Engineering a nanobody against a DUF1579 domain-containing protein

The target was a DUF1579 domain-containing protein from Weeksellaceae, possibly a single domain of it, and the binder was a 126-residue nanobody. All structures and binding changes described here came from computer prediction, not from experiment.

Target sequence: MEGNWSASTKSMEFKGKMKDPARPGKDCDVREVFTFVDDNTQKLEMYGPDSKTGKEFKMMEIKFTRKK

Starting design: QVQLVESGGGLVQAGGSLRLSCAASGNISSYSEMGWYRQTPGSQRELVATIGYYYGNFAGNTNYVDSVKGRFTISGDNAKNTVYLQMSSLKPEDTAVYYCNLRQKFHLMKISFDYWGQGTQVTVSS

Co-folded model of the target and the binder:
């Protein structure tokens, strides 16, 4: 598994295809991003096409925050 | 970030019906899977049924374990962010604690996250 690291955004990005949950038998482009937001916070994001417009939007976000 | 609240369990005679409800609140993404699992003492949780939540709608693929096909139906209410399990033709072997699940999966990273409800007891007497 290979991702593309970006030091400016402190993120690792993965691009690929998955089965489109809205259109059986079709694939859609997906982009998954893991970000080090700060010393205590990381973020996972998934981007894919809006089923109505086809434009990319954020499908999912999970944020992790460490207690001090 | 996500809370799941289950209801609808209880005691019913074999051949009877129950409807379980699971209301979801919190930050539910546009791409999730919800479903029902069940567990008896001494065993692992077993998948019962799942339904997709895509682009704001419960309109994705449904899946069922073979033992409940034709008897159980999973559905959702978009306006209430609630998933239902309609159970019909209940059998004593359906007796278990039923748990609502919400799963968020990252396909490329192969990571998944699960949120669980408190569980609701279903008891089917013969």
């Amino acid at each position: 598994m290979e991702g593309n690291w970006s030091a400016s955004t402190k993120s690792m990005e993965f691009k690929g295809k998955m089965k489109d949950p809205a259109r059986p038998g079709k694939d859609c482009d997906v982009r998954e991003v893991f970000t080090f937001v700060d010393d205590n916070t990381q973020k996972l994001e998934m981007y894919g096409p809006d089923s109505k417009t086809g434009k990319e939007f954020k499908m999912m976000e999970i944020k992790f925050t460490r207690k001090k | 970030q996500v809370q799941l609240v289950e209801s609808g369990g209880g005691l019913v005679q074999a051949g009877g019906s129950l409807r379980l409800s699971c209301a979801a609140s919190g930050n539910i993404s546009s791409y999730s899977e919800m479903g029902w699992y069940r567990q008896t003492p001494g065993s692992q949780r077993e998948l019962v049924a799942t339904i997709g939540y895509y682009y704001g709608n419960f309109a994705g693929n449904t899946n069922y374990v073979d033992s409940v096909k034709g008897r159980f139906t999973i559905s959702g209410d978009n306006a209430k962010n609630t998933v239902y399990l309609q159970m019909s033709s209940l059998k004593p072997e359906d007796t278990a604690v039923y748990y609502c699940n919400l799963r968020q999966k990252f396909h490329l990273m192969k990571i998944s996250f699960d949120y669980w409800g408190q569980g609701t007891q279903v008891t089917v007497s013969s």

Residues are numbered sequentially along each chain, not by an antibody scheme. The starting design lay against a methionine-rich face of the target's strands. In CDR3, binder F106 sat among target E32, L44, E45, M46, M60 and I62, while the backbones of binder H107, L108 and M109 hydrogen-bonded to target E32. In CDR1, binder S30 made a backbone hydrogen bond with target M59, and binder Y31 reached toward target M18 and P21. CDR2 contributed Y54 and Y55, which met the target's loops. Each step altered the baseline, meaning the best design up to that point.

1. Changing F to H at position 106 of the binder gave a far lower predicted affinity. The phenylalanine had rested in a largely hydrophobic site formed by target L44, M46, M60 and I62, and with histidine the complex could not be modelled reliably. A smaller, polar ring probably paid for leaving water without finding partners there. The baseline stood.

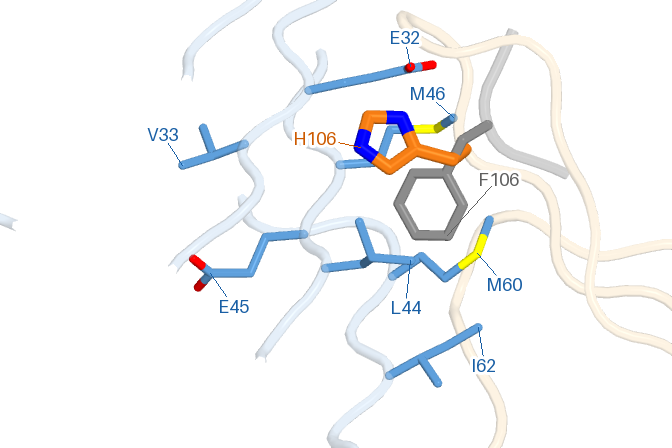
F to H at position 106, overlaid on the baseline pose near target L44, M46, M60 and I62, with the old side chain gray, the new one orange and target residues blue. These views use one predicted model apiece and draw its polar contacts as dashes; a bond that most other predictions lack is treated as absent in the text.

2. Y to F at position 55, in CDR2, was predicted to be neutral and was not kept. The tyrosine had hydrogen-bonded to the backbone of target P49 and touched S51, F57 and M59. Phenylalanine retained only F57, while binder S30 gained a hydrogen bond to the backbone of target M59. The tyrosine hydroxyl thus appeared dispensable in this design.

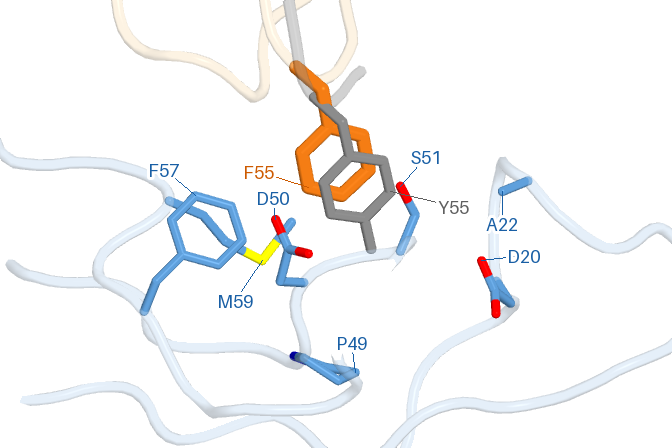
Y to F at position 55, with target P49, S51, F57 and M59.

3. With S to T at position 29 and F to I at position 106, the design ranked lower and was dropped. Binder S29 had touched target M60, but the variant had no dependable pose to compare. Branched isoleucine may have fitted the site around target L44 and M46 poorly, although its effect could not be separated from that of the threonine.

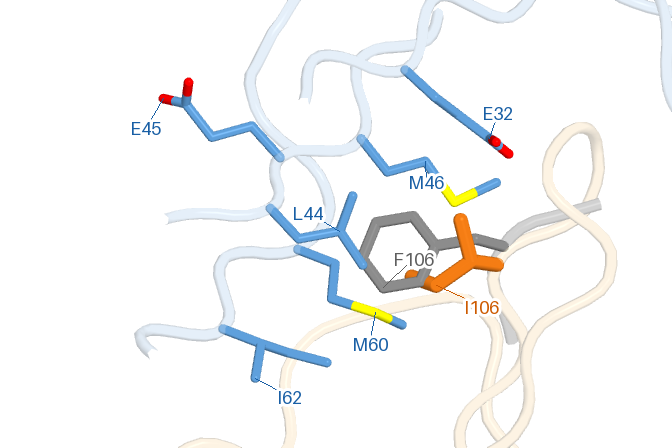
F to I at position 106, with target L44, M46, M60 and I62.

4. Y to M at position 31, together with Y to F at position 55, left predicted affinity about the same. The methionine kept target M18, P21 and M59, gave up M46 and M60, and made a backbone hydrogen bond with M59. Binder F55 touched target F57 and M59, and binder Y54 reached target A22. A flexible nonpolar chain seemed an adequate substitute for the ring at 31, but the baseline was retained.

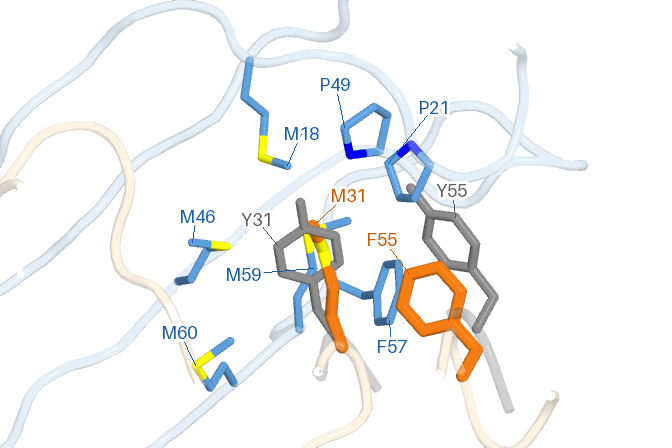
Y to M at position 31 and Y to F at position 55, with target M18, P21, F57 and M59.

5. Y to F at position 31 and Y to F at position 54 produced a design that ranked level with the baseline. Binder F31 still met target M18, P21 and M59, though no longer M46 or M60, and binder F54 lay against target P21 as the tyrosine had. Neither hydroxyl appeared essential, and neither change was adopted.

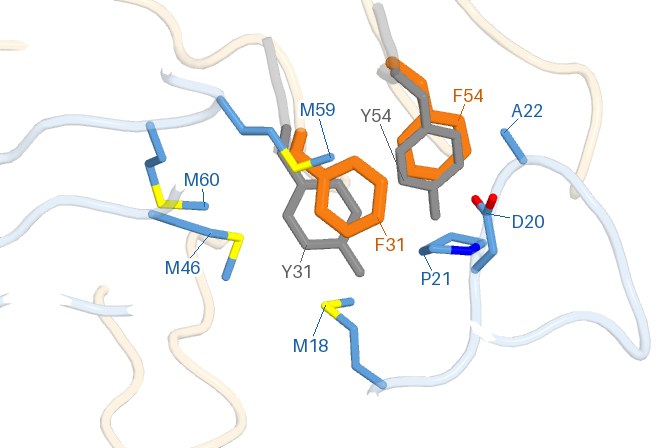
Y to F at positions 31 and 54, with target M18, P21, M46 and M59.

6. The combination of Y to N at position 31 and Q to I at position 104 was predicted to be neutral and was set aside. Binder N31 touched only target M18. In CDR3, binder I104 kept the glutamine's contacts with target M60 and I62, and binder M109 gained target F34. Either the packing at 31 mattered little, or a more hydrophobic residue at 104 made up for its loss.

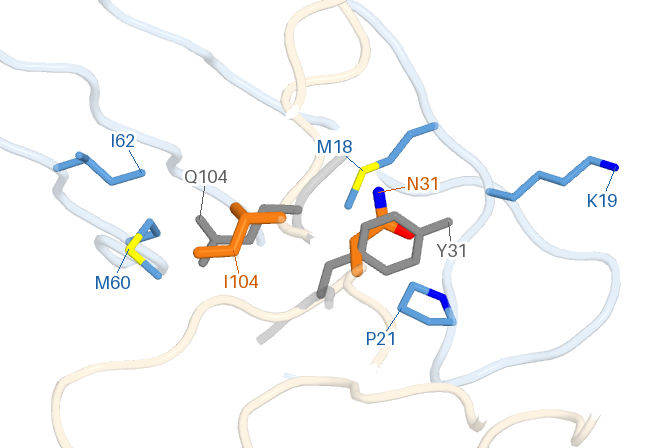
Y to N at position 31 and Q to I at position 104, with the old binder overlaid on the new pose near target M18, P21, M60 and I62.

7. Predicted affinity was lower for F to H at position 106 paired with M to F at position 109, so the baseline held. Binder M109 had lain against target F14, E32 and L44, and the variant could not be placed with confidence. Histidine had already been deleterious alone in the step 1 prediction, so this step said little about phenylalanine at 109.

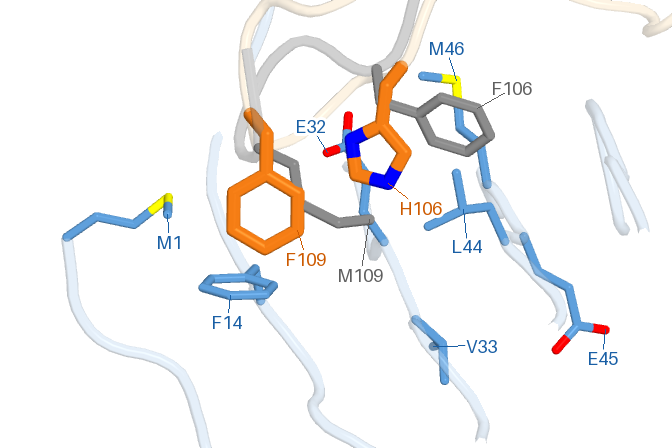
F to H at position 106 and M to F at position 109, overlaid on the baseline pose near target F14, E32, L44 and M46.

8. S to F at position 30, in CDR1, ranked higher and became the baseline. The phenylalanine had the same partners as the serine, target F57 and M59, and preserved the backbone hydrogen bond with M59. The likely gain was in how fully those partners were covered: a large aromatic side chain can bury nonpolar surface that serine leaves exposed.

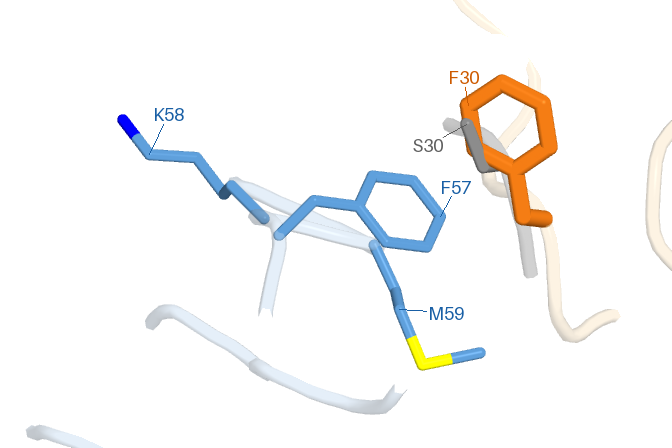
S to F at position 30, with target F57, K58 and M59.

9. Y to F at position 31 with F to Y at position 113 was predicted to be deleterious and was rejected. Binder F31 exchanged target M46 for M59, and binder Y55 lost target F57. In CDR3, F113 had touched target L44, I62 and F64, but the tyrosine lost L44. Because F31 had been tolerated in step 5, suspicion fell on the new hydroxyl in this nonpolar patch, though it was not tested alone.

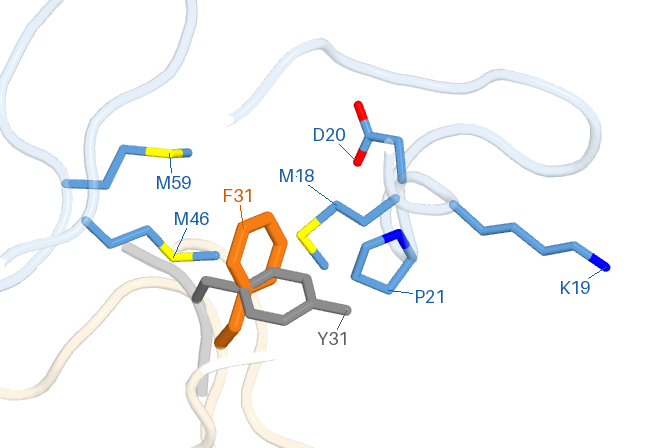
Y to F at position 31, with target M18, P21, M46 and M59.

10. After a change of Y to E at position 31, the design ranked far lower and was discarded. The tyrosine had been lying against target M18, P21 and M46, whereas the glutamate variant gave no trustworthy pose. Designs with methionine, phenylalanine and even asparagine here had held their rank, so the probable cause was a negative charge among nonpolar side chains, more than the loss of the ring.

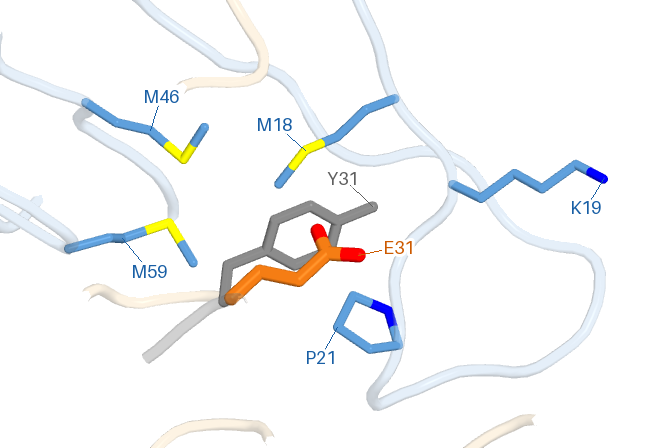
Y to E at position 31, overlaid on the baseline pose near target M18, P21 and M46.

11. F to Y at position 30 and F to Y at position 106 together lowered predicted affinity, and the baseline remained. Both rings kept their partners, and binder Y106 even added a hydrogen bond to the backbone of target L44. The contacts therefore did not explain the decline. Burying either hydroxyl may have cost more than the new bond returned.

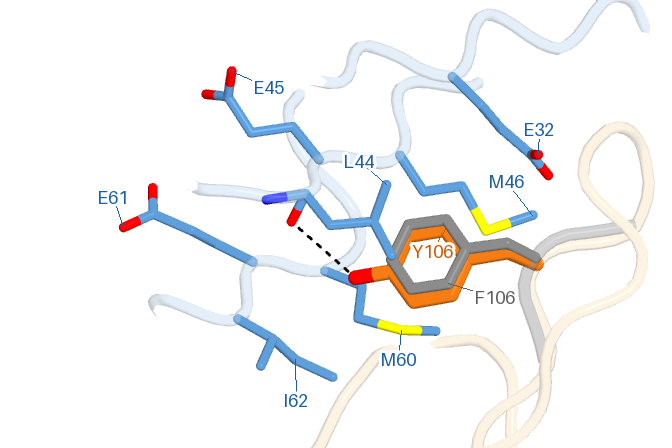
F to Y at position 106, with target E32, L44, M46, M60 and I62.

12. S to A at position 32 and I to L at position 111 were jointly predicted to be beneficial, and both entered the baseline. Neither serine nor alanine at binder position 32, in CDR1, touched the target consistently. In CDR3, L111 reached target L44, which isoleucine had not steadily done. Leucine branches farther from the backbone and may have fitted better, but an indirect effect of the alanine could not be excluded.

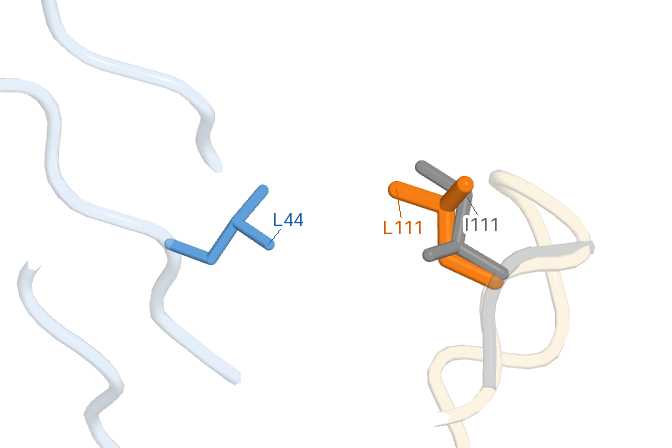
I to L at position 111, with target L44.

13. Y to G at position 54 ranked lower and was not carried forward. The tyrosine had leaned on target P21, which glycine only grazed. Aromatic rings pack well against proline, and phenylalanine had been tolerated here in step 5, so the missing ring was a plausible cause. Glycine may also have loosened CDR2.

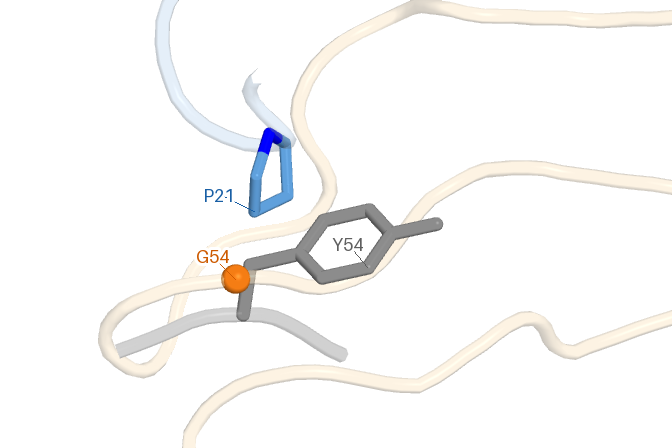
Y to G at position 54, with target P21.

14. Q to I at position 104 plus K to W at position 105 gave a lower predicted affinity, leaving the baseline in place. Binder I104 still touched target M60. Binder K105 had brushed target M46 and M60, and tryptophan merely brushed M46. Elsewhere, binder F30 lost target F57 and its backbone bond with M59, and binder Y55 lost target P21. Since I104 had been tolerated in step 6, the bulky tryptophan may have shifted the other loops.

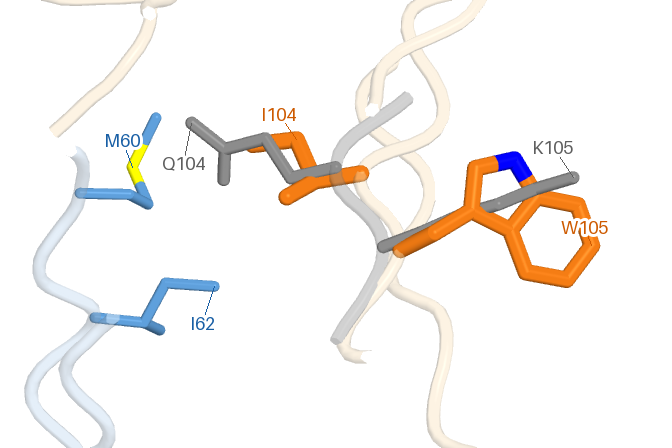
Q to I at position 104 and K to W at position 105, with target M60 and I62.

15. Y to R at position 54 was predicted to be strongly deleterious and was abandoned. Arginine still touched target P21, but neighboring binder Y55 lost its hydrogen bond to the backbone of target P49. That bond had seemed dispensable in step 2, so the contacts hardly accounted for so large a drop. A flexible, charged chain was presumably a poor replacement for a ring against proline.

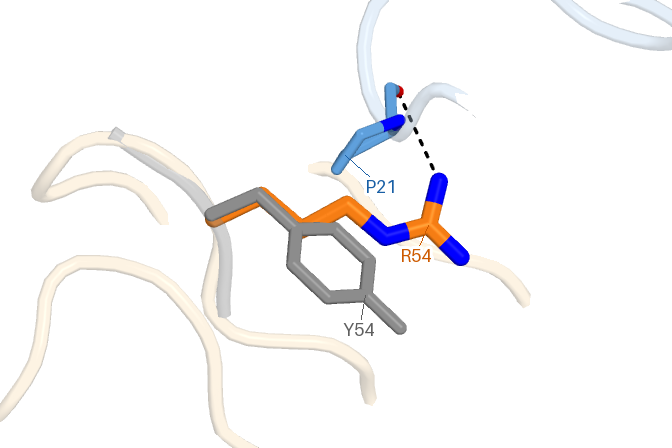
Y to R at position 54, with target P21.

16. The design carrying L to E at position 108 ranked far lower and was dropped. This CDR3 leucine had nestled among target M1, F14, K15, G16, V30 and E32, with its backbone bonded to E32. No reliable pose emerged for glutamate, which would probably have put a charge in a mostly nonpolar site, close to the like charge of target E32.

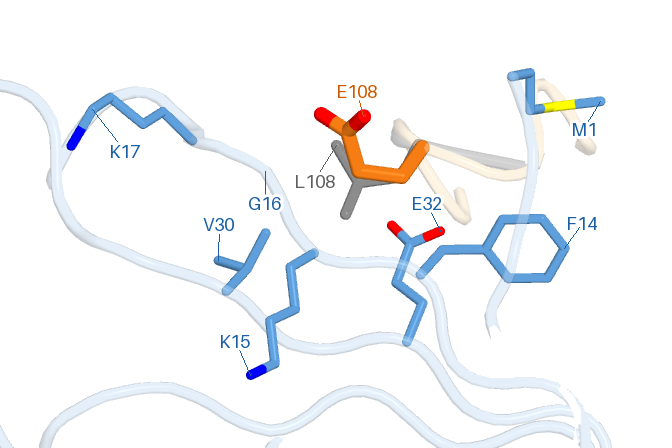
L to E at position 108, with target F14, G16, V30 and E32.

17. Predicted affinity was higher with S to Y at position 29 and F to M at position 106, and this design became the baseline. Binder Y29 kept target M60 and extended to E61. Binder M106 retained the phenylalanine's partners except target I62. The tyrosine may have covered more surface, and methionine may have adapted to the site while keeping it nonpolar, but the credit could not be divided.

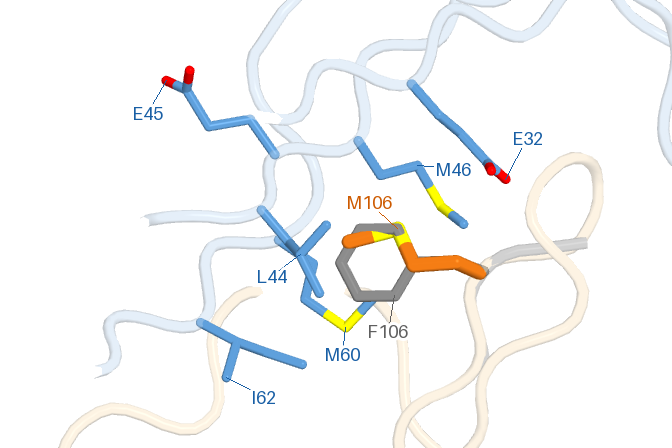
F to M at position 106, with target L44, M46, M60 and I62.

18. Y to F at position 55 combined with F to L at position 113 ranked far lower, and neither was kept. Binder Y55 had touched target P21, A22, S51, F57 and M59, and binder F113 had covered target L44, I62 and F64. The variant's placement was too uncertain to interpret. F55 had been tolerated in steps 2 and 4, which pointed toward the smaller leucine at 113, although the baseline had since changed.

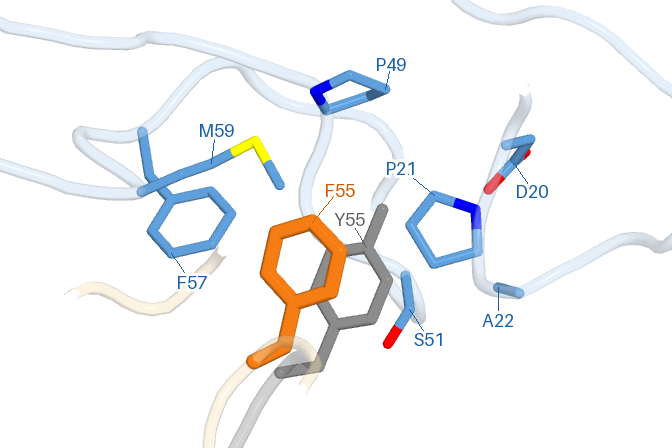
Y to F at position 55, overlaid on the baseline pose near target P21, S51, F57 and M59.

19. L to F at position 108 and F to R at position 113 were together predicted to be deleterious, so the baseline stayed. Binder F108 kept the leucine's contacts and added target K17. Binder R113 kept target I62 and hydrogen-bonded to the backbone of K63, but lost L44 and F64. Binder Y29 gained target M59, binder M106 gained target I62, and binder M109 lost target V33. Lost hydrophobic cover at 113 was a plausible cause, though crowding at 108 remained possible.

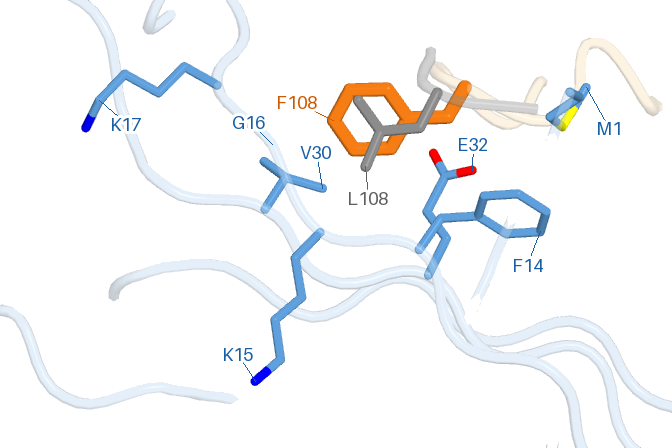
L to F at position 108, with target F14, G16, K17, V30 and E32.

The best design was the one from step 17. It carried S to Y at position 29, S to F at position 30, S to A at position 32, F to M at position 106 and I to L at position 111. It ranked far higher than the starting design, and its interface was predicted with moderate confidence.

Final design: QVQLVESGGGLVQAGGSLRLSCAASGNIYFYAEMGWYRQTPGSQRELVATIGYYYGNFAGNTNYVDSVKGRFTISGDNAKNTVYLQMSSLKPEDTAVYYCNLRQKMHLMKLSFDYWGQGTQVTVSS

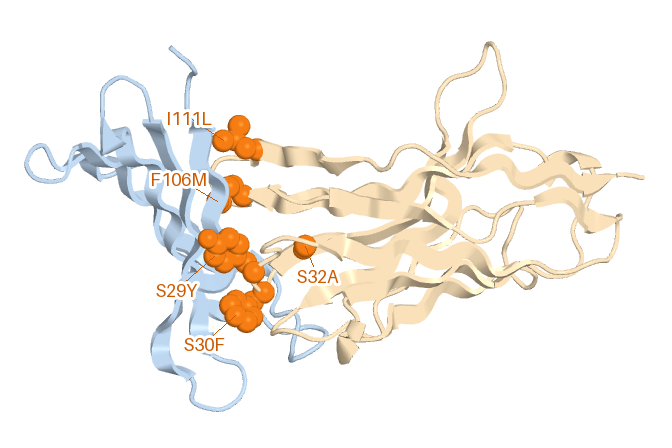
The final complex, with the target pale blue, the binder pale orange and the side chains that differ from the start shown as orange spheres.

The predictions favored a binder that covered this target's nonpolar strand surface while holding backbone hydrogen bonds to target E32, from binder positions 107 to 109, and to target M59, from binder position 30. In CDR3, they favored methionine or phenylalanine at 106 against target L44, M46 and M60, and leucine at 108 beside target F14 and V30. Binder M109, L111 and F113 all converged on target L44. Every replacement at 113 ranked lower, though always alongside another change.

In CDR1, phenylalanine at 30 against target F57 and M59 was the one improvement isolated as a single change, while Y29 and A32 each arrived with a partner. Position 31 tolerated varied uncharged side chains. In CDR2, the predictions favored an aromatic ring at 54 against target P21, and only aromatic rings were tried at 55. They most strongly disfavored glutamate at 31 or 108, arginine at 54 and histidine at 106, and a new hydrogen bond at 106 or 113 was not enough to lift a design's rank.